The target was thioredoxin: MALEITDATFEEVVLKSDKPVLVDFWAVWCGPCKMLAPVVSELSADFEGKAVIGKVDVDNNQEFASKYGIRNIPTVLVFKNGEVVGRQVGVAPKKAYEDLINEAL

The starting antibody Fv, numbered sequentially along each chain, was: VH: QVQLQQSGPRLVRPSQTLSLTCAISGDSTSTGVSIVSWIRQSPSRGLEWLGRTLVGEKTFNYYAVSVKSRITVNPDTSRNQFTLQLNSVTPEDTALYYCAREIQTDTGYLTIDYWGQGTLVTVSS VL: QSALTQPASVSGSPGQSITISCTGTSSDVDIGDGVSWYQQHPDKAPKVLLYDVSKRASGVSSRFSGSKSGNTASLTISGLQAEDQADYHCSSYETLFDRVFGGGTKLTVL

Structure prediction before any mutation:
Amino acid sequence: MALEITDATFEEVVLKSDKPVLVDFWAVWCGPCKMLAPVVSELSADFEGKAVIGKVDVDNNQEFASKYGIRNIPTVLVFKNGEVVGRQVGVAPKKAYEDLINEAL
Amino acid sequence: QVQLQQSGPRLVRPSQTLSLTCAISGDSTSTGVSIVSWIRQSPSRGLEWLGRTLVGEKTFNYYAVSVKSRITVNPDTSRNQFTLQLNSVTPEDTALYYCAREIQTDTGYLTIDYWGQGTLVTVSS
Amino acid sequence: QSALTQPASVSGSPGQSITISCTGTSSDVDIGDGVSWYQQHPDKAPKVLLYDVSKRASGVSSRFSGSKSGNTASLTISGLQAEDQADYHCSSYETLFDRVFGGGTKLTVL
Repeated sequence: MALEITDATFEEVVLKSDKPVLVDFWAVWCGPCKMLAPVVSELSADFEGKAVIGKVDVDNNQEFASKYGIRNIPTVLVFKNGEVVGRQVGVAPKKAYEDLINEAL
Repeated sequence: QVQLQQSGPRLVRPSQTLSLTCAISGDSTSTGVSIVSWIRQSPSRGLEWLGRTLVGEKTFNYYAVSVKSRITVNPDTSRNQFTLQLNSVTPEDTALYYCAREIQTDTGYLTIDYWGQGTLVTVSS
Repeated sequence: QSALTQPASVSGSPGQSITISCTGTSSDVDIGDGVSWYQQHPDKAPKVLLYDVSKRASGVSSRFSGSKSGNTASLTISGLQAEDQADYHCSSYETLFDRVFGGGTKLTVL
């Protein structure tokens, strides 16, 4: 299960993480986001212990979606050492996300 | 067919609150969510997005930075009626005000597919 | 304020093709792939022509096409007709929470 990340927890969970963090920006009204959710859950299981896999509901948590210029959803960002090192806009095959995480390991 | 019907006053005095209503009909969505934006148009600034209301199980409001200290977009509990309130107006708020429906495209962006007829609001003493 | 730059006016003769540009005002941020175009005749509300850069809205003539190169989106109108005389507005997002419009382009058909 992907970790729920909020405005209150983003800095600690994402920016201060000692592991790479994949963040899925999503919303309940977003059909393509619902299609991506199972993939993100699989990534969470596959990378347990190696990377943090989380999600941000942009309707309830607007601060960091705004800071990182999220224009459409789903958008996935990969963070390493507090910096964005990977980006996937829109839905992509699972391998695309795996590659982004692996390059940040 | 989706229709957006606007209503509200044509003249508002400076320092008062501008209040407009937009009624949407024919909106069928498979997601159960209605999304309406407010946009105004003036000769000096062209089209200017003011804010958005998203109504589903919960209501979320979004406001343009330029007006967010003065603006409220308050739908009633139904998905069919949307209200814009702009406080402390000045003559610079004189504009043609539109409501517009947004939908999500396959690429995940929101786009406007229908516009209301527009309401010209003059702010003058 | 316009975050997107359009020429104030363009003109063309019937039958010709014209292009209207829309460029992001920040050199560090691309205009994105959510660009839309709206046609507005005098005293009328805008109506959508294109969305997602190049996709035509329902009922819109194939004479209208869109493209993007770098930080500039373009609307091309081929086979220009008198009724194409109108204002044209581009729009995109600075963020999901902040839609922006260009300043508009008045097209005159000579």

All structures and binding outcomes here were computed, not measured.

The first step swapped L to I at position H:54 of the heavy chain and L to I at position L:96 of the light chain. Both leucines lay against target W29 (target residues carry no prefix). L:L96, in CDR-L3, also touched R71 and I73 and shared a backbone hydrogen bond with I70. Predicted affinity stood far above that of the start, and the pair became the current lead. The isoleucines kept those contacts, and L:I96 added N72, although H:F60 lost N60 and H:Q104 lost W29. Beta-branching may have fitted this surface better, but neither swap could be credited alone.

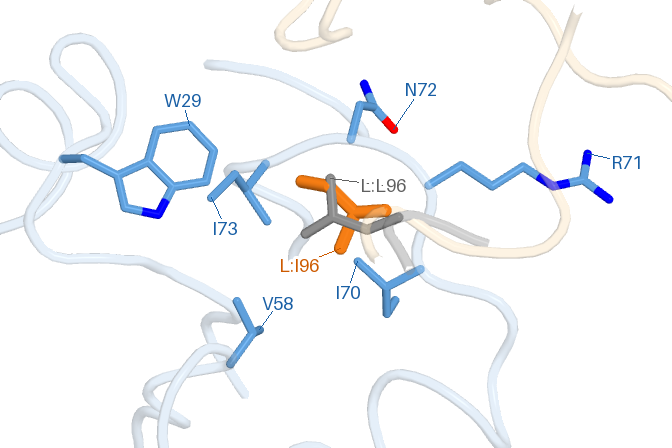
L to I at L:96 among W29, V58 and I70 to I73, with the old side chain gray, the new one orange and target residues blue. Each close-up shows one of several predicted models, with close polar atoms joined by dashes; the discussion ignores those that don't recur across predictions.

Next came T to G at position H:107, whose backbone bonded to N72, and F to Y at position L:97, whose ring rested on V58, Q62 and A65. The binder was predicted to engage thioredoxin more readily, and both swaps were carried forward. Glycine kept the N72 bond, while tyrosine extended the ring's contacts to S66 and hydrogen-bonded to the V58 backbone. The contacts of H:F60 with N60 and H:Q104 with W29 returned. The hydroxyl plausibly anchored the ring, though a more flexible CDR-H3 may also have helped.

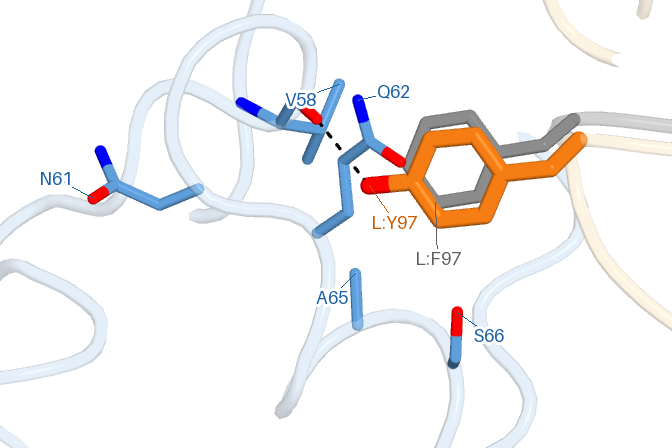
F to Y at L:97, beside V58, Q62, A65 and S66.

The third step tried I to W at position L:96, where isoleucine touched W29, R71, N72 and I73 and bonded to the I70 backbone. Modeling suggested a large loss of affinity, and the swap was dropped. The complex could not be placed reliably, leaving no contacts to read. An indole was probably too bulky for a site so close to the target's main chain.

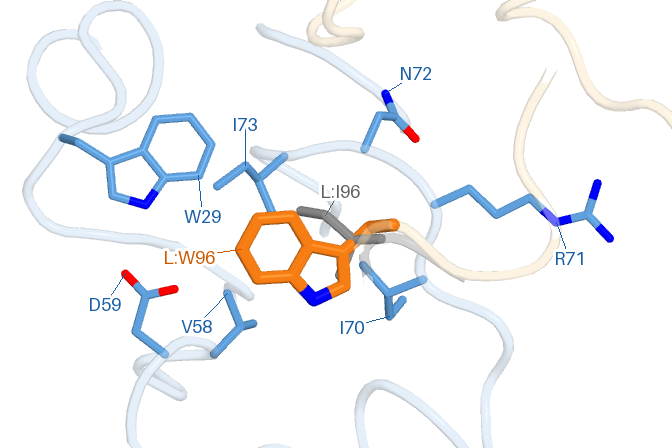
I to W at L:96, with W29, V58, D59 and I70 to I73.

Y to R at position L:93 was then combined with I to P at position L:96. The old residues made backbone hydrogen bonds to R71 and I70, respectively. This variant showed greatly reduced predicted binding and gave no trustworthy model of the complex. Proline lacks an amide hydrogen and could have disrupted the backbone pairing, while arginine could have repelled R71. Either might have been enough.

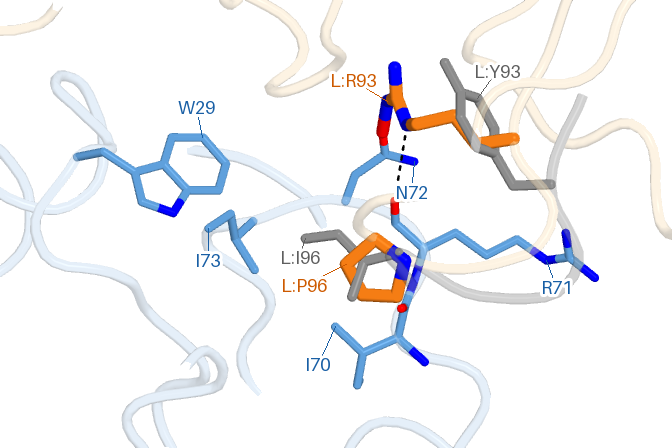
I to P at L:96 and Y to R at L:93, with W29 and I70 to I73.

The fifth step was Y to N at position H:109, a CDR-H3 residue lying against R71 and N72. Computed affinity fell below that of the current lead. Asparagine only grazed N72, and L:I96 lost its own contact there, although L:Y93 now leaned on R71. The side chain seemed too short to cover this stretch of target loop.

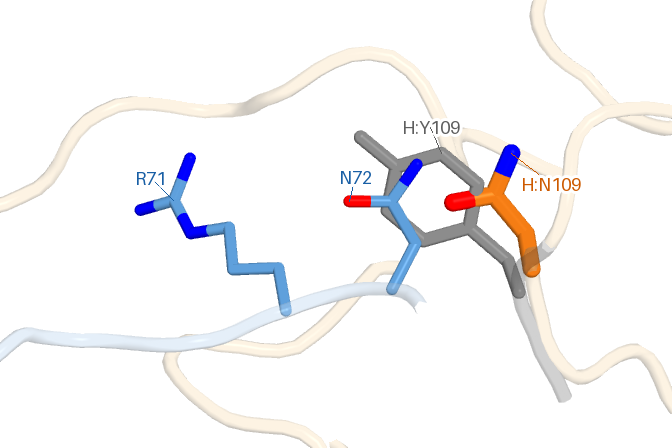
Y to N at H:109, beside R71 and N72.

D to N at position L:30 followed, together with I to Y at position L:96. The aspartate's backbone bonded to R71, and the isoleucine sat against W29 and the R71 loop. The binder was expected to bind much less readily, and no dependable arrangement emerged. A second aromatic at L:96 again suggested crowding, though removing a negative charge near R71 could have contributed.

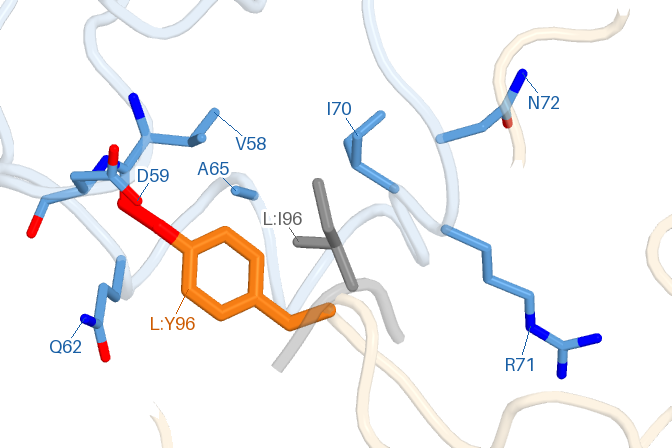
I to Y at L:96, with V58, D59, Q62, A65 and I70 to N72.

The seventh step swapped Y to W at position L:97, where tyrosine bonded to the V58 backbone and touched V58, Q62, A65 and S66. In the model, the binder lost a great deal of affinity. Tryptophan reached the same residues but lacked the hydrogen bond; H:Y62 also came off Q62, and L:Y93 lost its bond to R71. The larger ring apparently fitted only at its neighbors' expense.

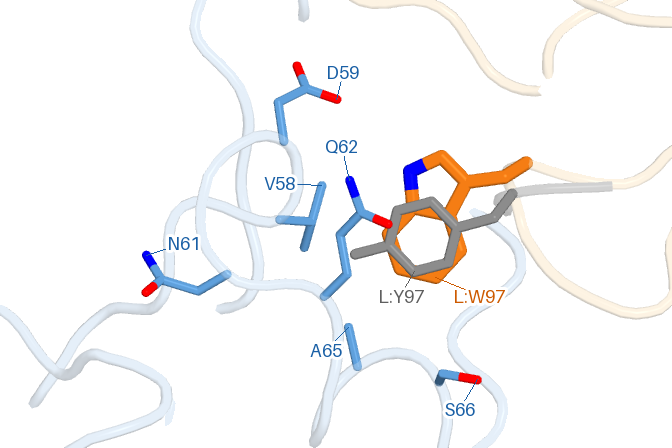
Y to W at L:97, among V58, D59, Q62, A65 and S66.

The next step paired K to L at position H:58, which only brushed N60, with Y to D at position L:93, whose backbone bonded to R71. The variant showed essentially unchanged predicted binding, so the current lead stayed. Leucine found no lasting contact, aspartate merely skimmed R71, and L:I96 lost N72. A new backbone bond from L:I31 to R71 may have compensated.

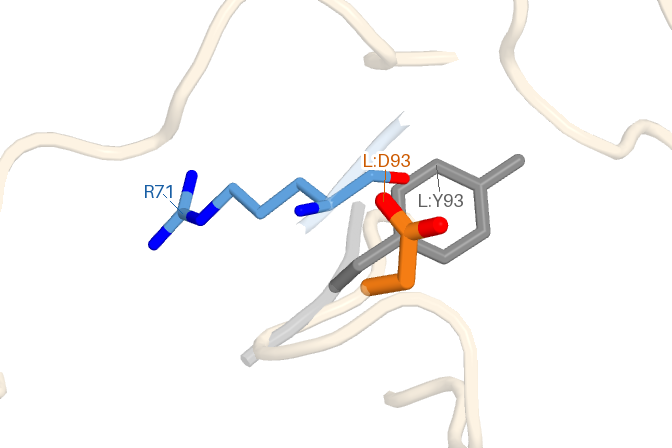
Y to D at L:93, next to R71.

The ninth step combined K to H at position H:58, on the fringe of N60, with Y to Q at position H:109, which covered R71 and N72. Predicted affinity stood far below that of the current lead. Histidine made no stable contact, and glutamine touched only N72. The backbone bond between H:G108 and I73 disappeared, as did the contacts of L:I96 with W29 and I73. That wider loosening probably mattered, but could not be assigned to either swap.

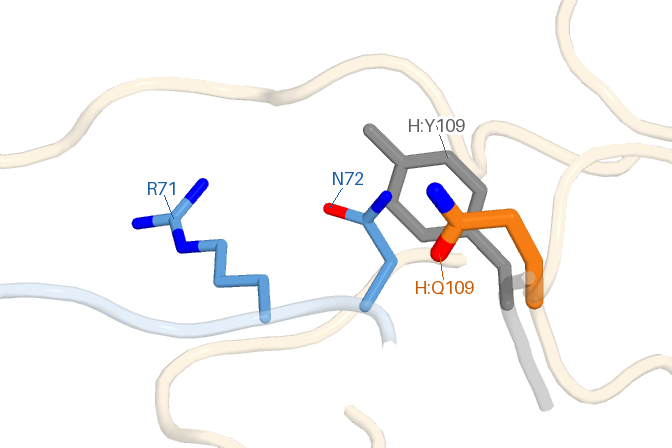
Y to Q at H:109, with R71 and N72.

Y to L at position L:93 was then made alone, at the residue whose backbone bonded to R71. The binder was predicted to bind more readily, and this became the current lead. Leucine made the same bond, so the contacts did not explain the gain. Perhaps a smaller hydrophobic side chain supported the CDR-L3 conformation better.

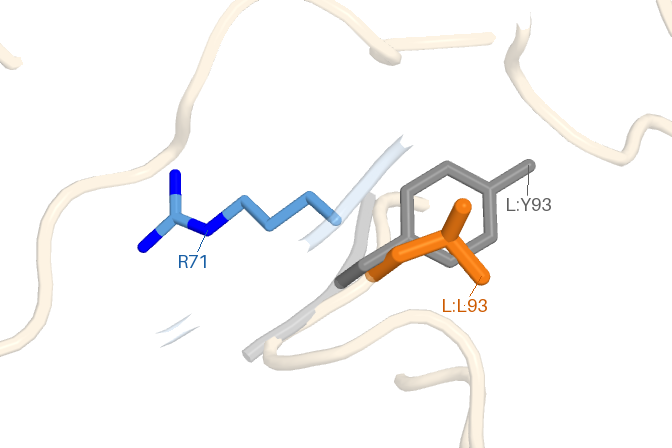
Y to L at L:93, next to R71.

The eleventh step tried Y to R at position L:97, replacing the ring that spanned V58 and the helical residues Q62, A65 and S66. Modeling indicated a steep loss of affinity. Arginine hydrogen-bonded to Q62 and S66 but packed only against Q62, giving up V58 and A65. Polar bonds from a flexible side chain seemed a poor substitute for a seated ring.

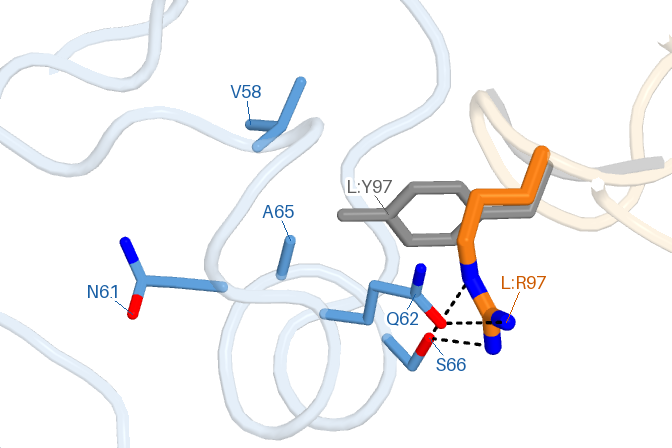
Y to R at L:97, with V58, Q62, A65 and S66.

Y to T at position L:97 replaced the same ring and its bond to the V58 backbone. This variant showed sharply reduced binding in the prediction. Threonine scarcely reached Q62 and S66, and although L:T95 settled against S66, L:D30 lost its salt bridge to R71. The small residue presumably left the patch beside the helix unfilled.

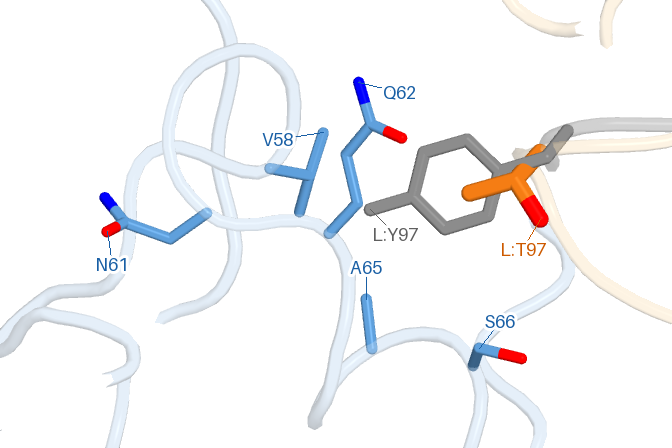
Y to T at L:97, with V58, Q62, A65 and S66.

The thirteenth step swapped Q to V at position H:104 and G to E at position H:108. Both old residues hydrogen-bonded to the I73 backbone, and the glutamine also lay against W29 and C30. Computed affinity came out below that of the current lead. Valine touched W29 and P32, while glutamate reached P32, P74 and G90 and bonded to the V91 backbone. These new contacts apparently did not repay the loss of the bonds to I73 and of the one from H:G107 to N72.

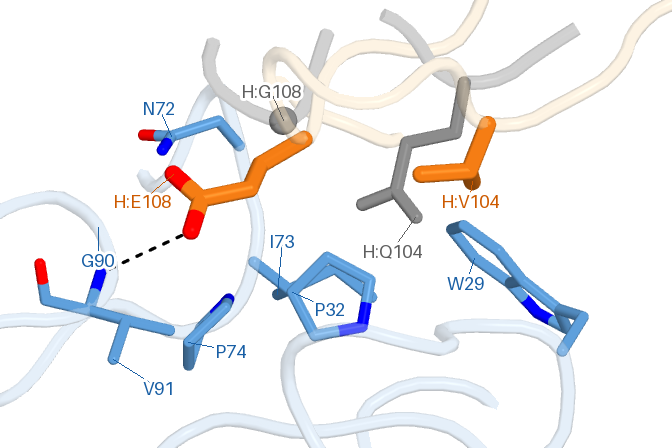
G to E at H:108 and Q to V at H:104, with W29, P32, N72 to P74, G90 and V91.

In CDR-L1, I to Y at position L:31 came with G to D at position L:32; both old residues had only glancing contact with R71. The binder was predicted to bind about as before, and the pair was not kept. Tyrosine just brushed V89, and aspartate formed a salt bridge to R71 while L:D30 lost its backbone bond there. One interaction with the arginine may simply have replaced another.

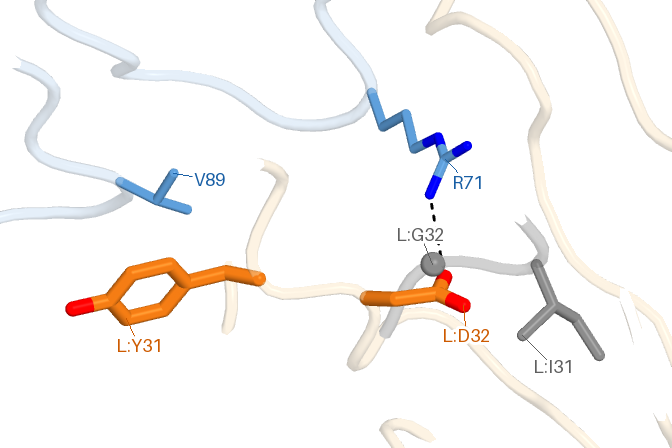
G to D at L:32 and I to Y at L:31, with R71 and V89.

The fifteenth step made V to I at position H:33, which touched W29, and F to A at position H:60, which lay over D59 and N60. Modeling suggested that the binder lost affinity. Isoleucine stayed on W29, but alanine reached only D59; H:Q104 also slipped off W29, and L:Y97 off S66. Removing the ring was a plausible cause, though it was not tested separately.

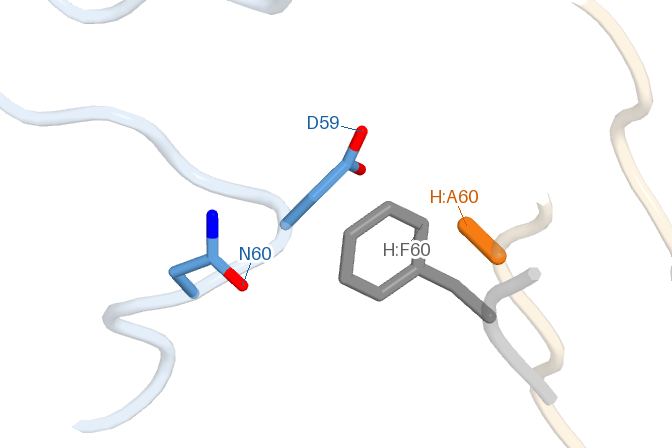
F to A at H:60, beside D59 and N60.

Y to Q at position H:109 then returned on its own, again replacing the ring against R71 and N72. The variant showed roughly unchanged predicted binding, and the current lead kept its tyrosine. Glutamine touched both residues and hydrogen-bonded to N72, while L:I31 gained a backbone bond to R71. Reach therefore seemed more important here than aromaticity. The ninth step's loss might have come from histidine at H:58, from the combination, or from the earlier background with L:Y93.

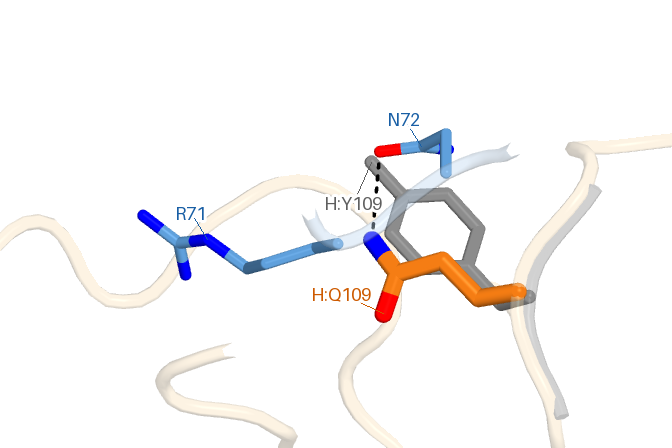
Y to Q at H:109, beside R71 and N72.

The seventeenth step joined Y to K at position H:109, over R71 and N72, with L to D at position L:93, backbone-bonded to R71. Predicted affinity lay far below that of the current lead. Aspartate kept the bond, but lysine touched only N72, and H:G107 lost its bond to that residue. A positive charge was probably unwelcome near R71, and giving up the leucine may have added to the cost.

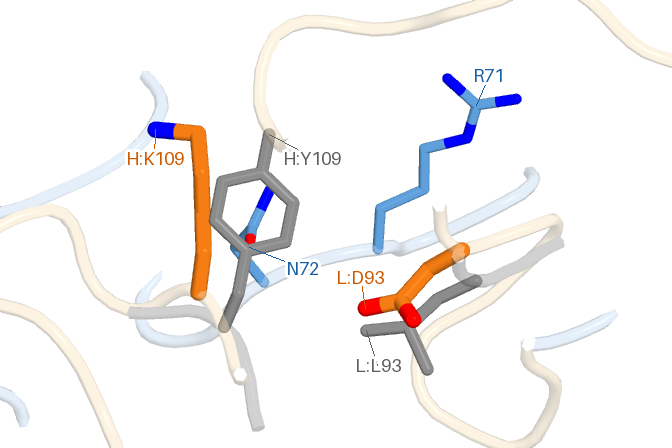
Y to K at H:109 and L to D at L:93, with R71 and N72.

Another step paired Y to N at position H:109 with T to Q at position L:95. The tyrosine rested on R71 and N72, while the threonine lightly touched S66 and G69 to R71. The binder was expected to bind far less readily. Asparagine bonded to N72 and glutamine to S66, but R71 lost both its packing with H:109 and its salt bridge with L:D30. H:F60 also shifted from N60 to V28 and W29, and H:Y62 left Q62. The new hydrogen bonds seemed not to offset a looser hold on R71.

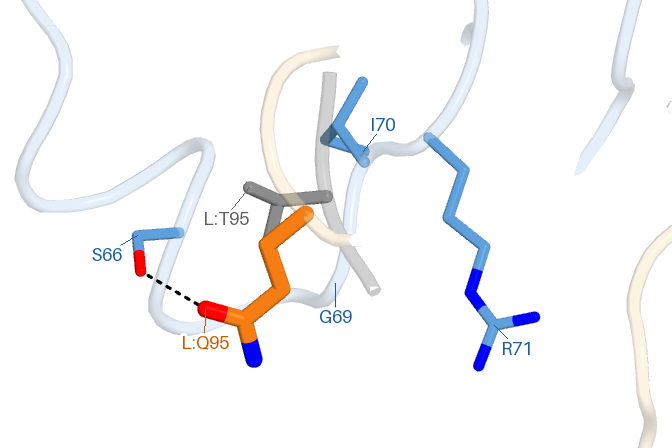
T to Q at L:95, with S66, G69, I70 and R71.

The best design overall came from the tenth step. It carried H:I54, H:G107, L:L93, L:I96 and L:Y97, had a confidently modeled interface, and was predicted to bind far better than the start: VH: QVQLQQSGPRLVRPSQTLSLTCAISGDSTSTGVSIVSWIRQSPSRGLEWLGRTIVGEKTFNYYAVSVKSRITVNPDTSRNQFTLQLNSVTPEDTALYYCAREIQTDGGYLTIDYWGQGTLVTVSS VL: QSALTQPASVSGSPGQSITISCTGTSSDVDIGDGVSWYQQHPDKAPKVLLYDVSKRASGVSSRFSGSKSGNTASLTISGLQAEDQADYHCSSLETIYDRVFGGGTKLTVL

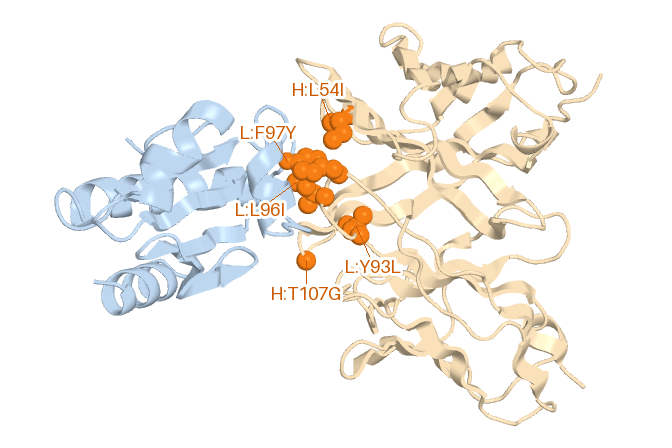
The final complex, with thioredoxin pale blue, the binder pale orange and side chains that differ from the start as orange spheres.

Taken together, the predictions favored a close fit at two CDR-L3 positions. L:96 suited a compact aliphatic residue such as isoleucine, with its backbone paired to I70; every variant with an aromatic or proline there fared much worse. L:97 suited tyrosine, with its ring against the Q62 to S66 helix and a hydrogen bond to V58, whereas tryptophan, arginine and threonine were each costly. Nearby, leucine was preferred to tyrosine at L:93.

Around that core, the favored design surrounded W29 with aliphatic side chains at H:33, H:35, H:54 and H:110, and set the aromatics H:F60 and H:Y62 by D59. It held N72 and I73 through hydrogen bonds from H:Q104 and the glycines at H:107 and H:108. R71 was held by an acid at L:30, by light-chain backbone bonds, and by a long, neutral side chain at H:109, where tyrosine or glutamine served. The predictions argued against a short or positively charged residue at H:109, and against trading ring packing or the bonds to I73 for new polar contacts.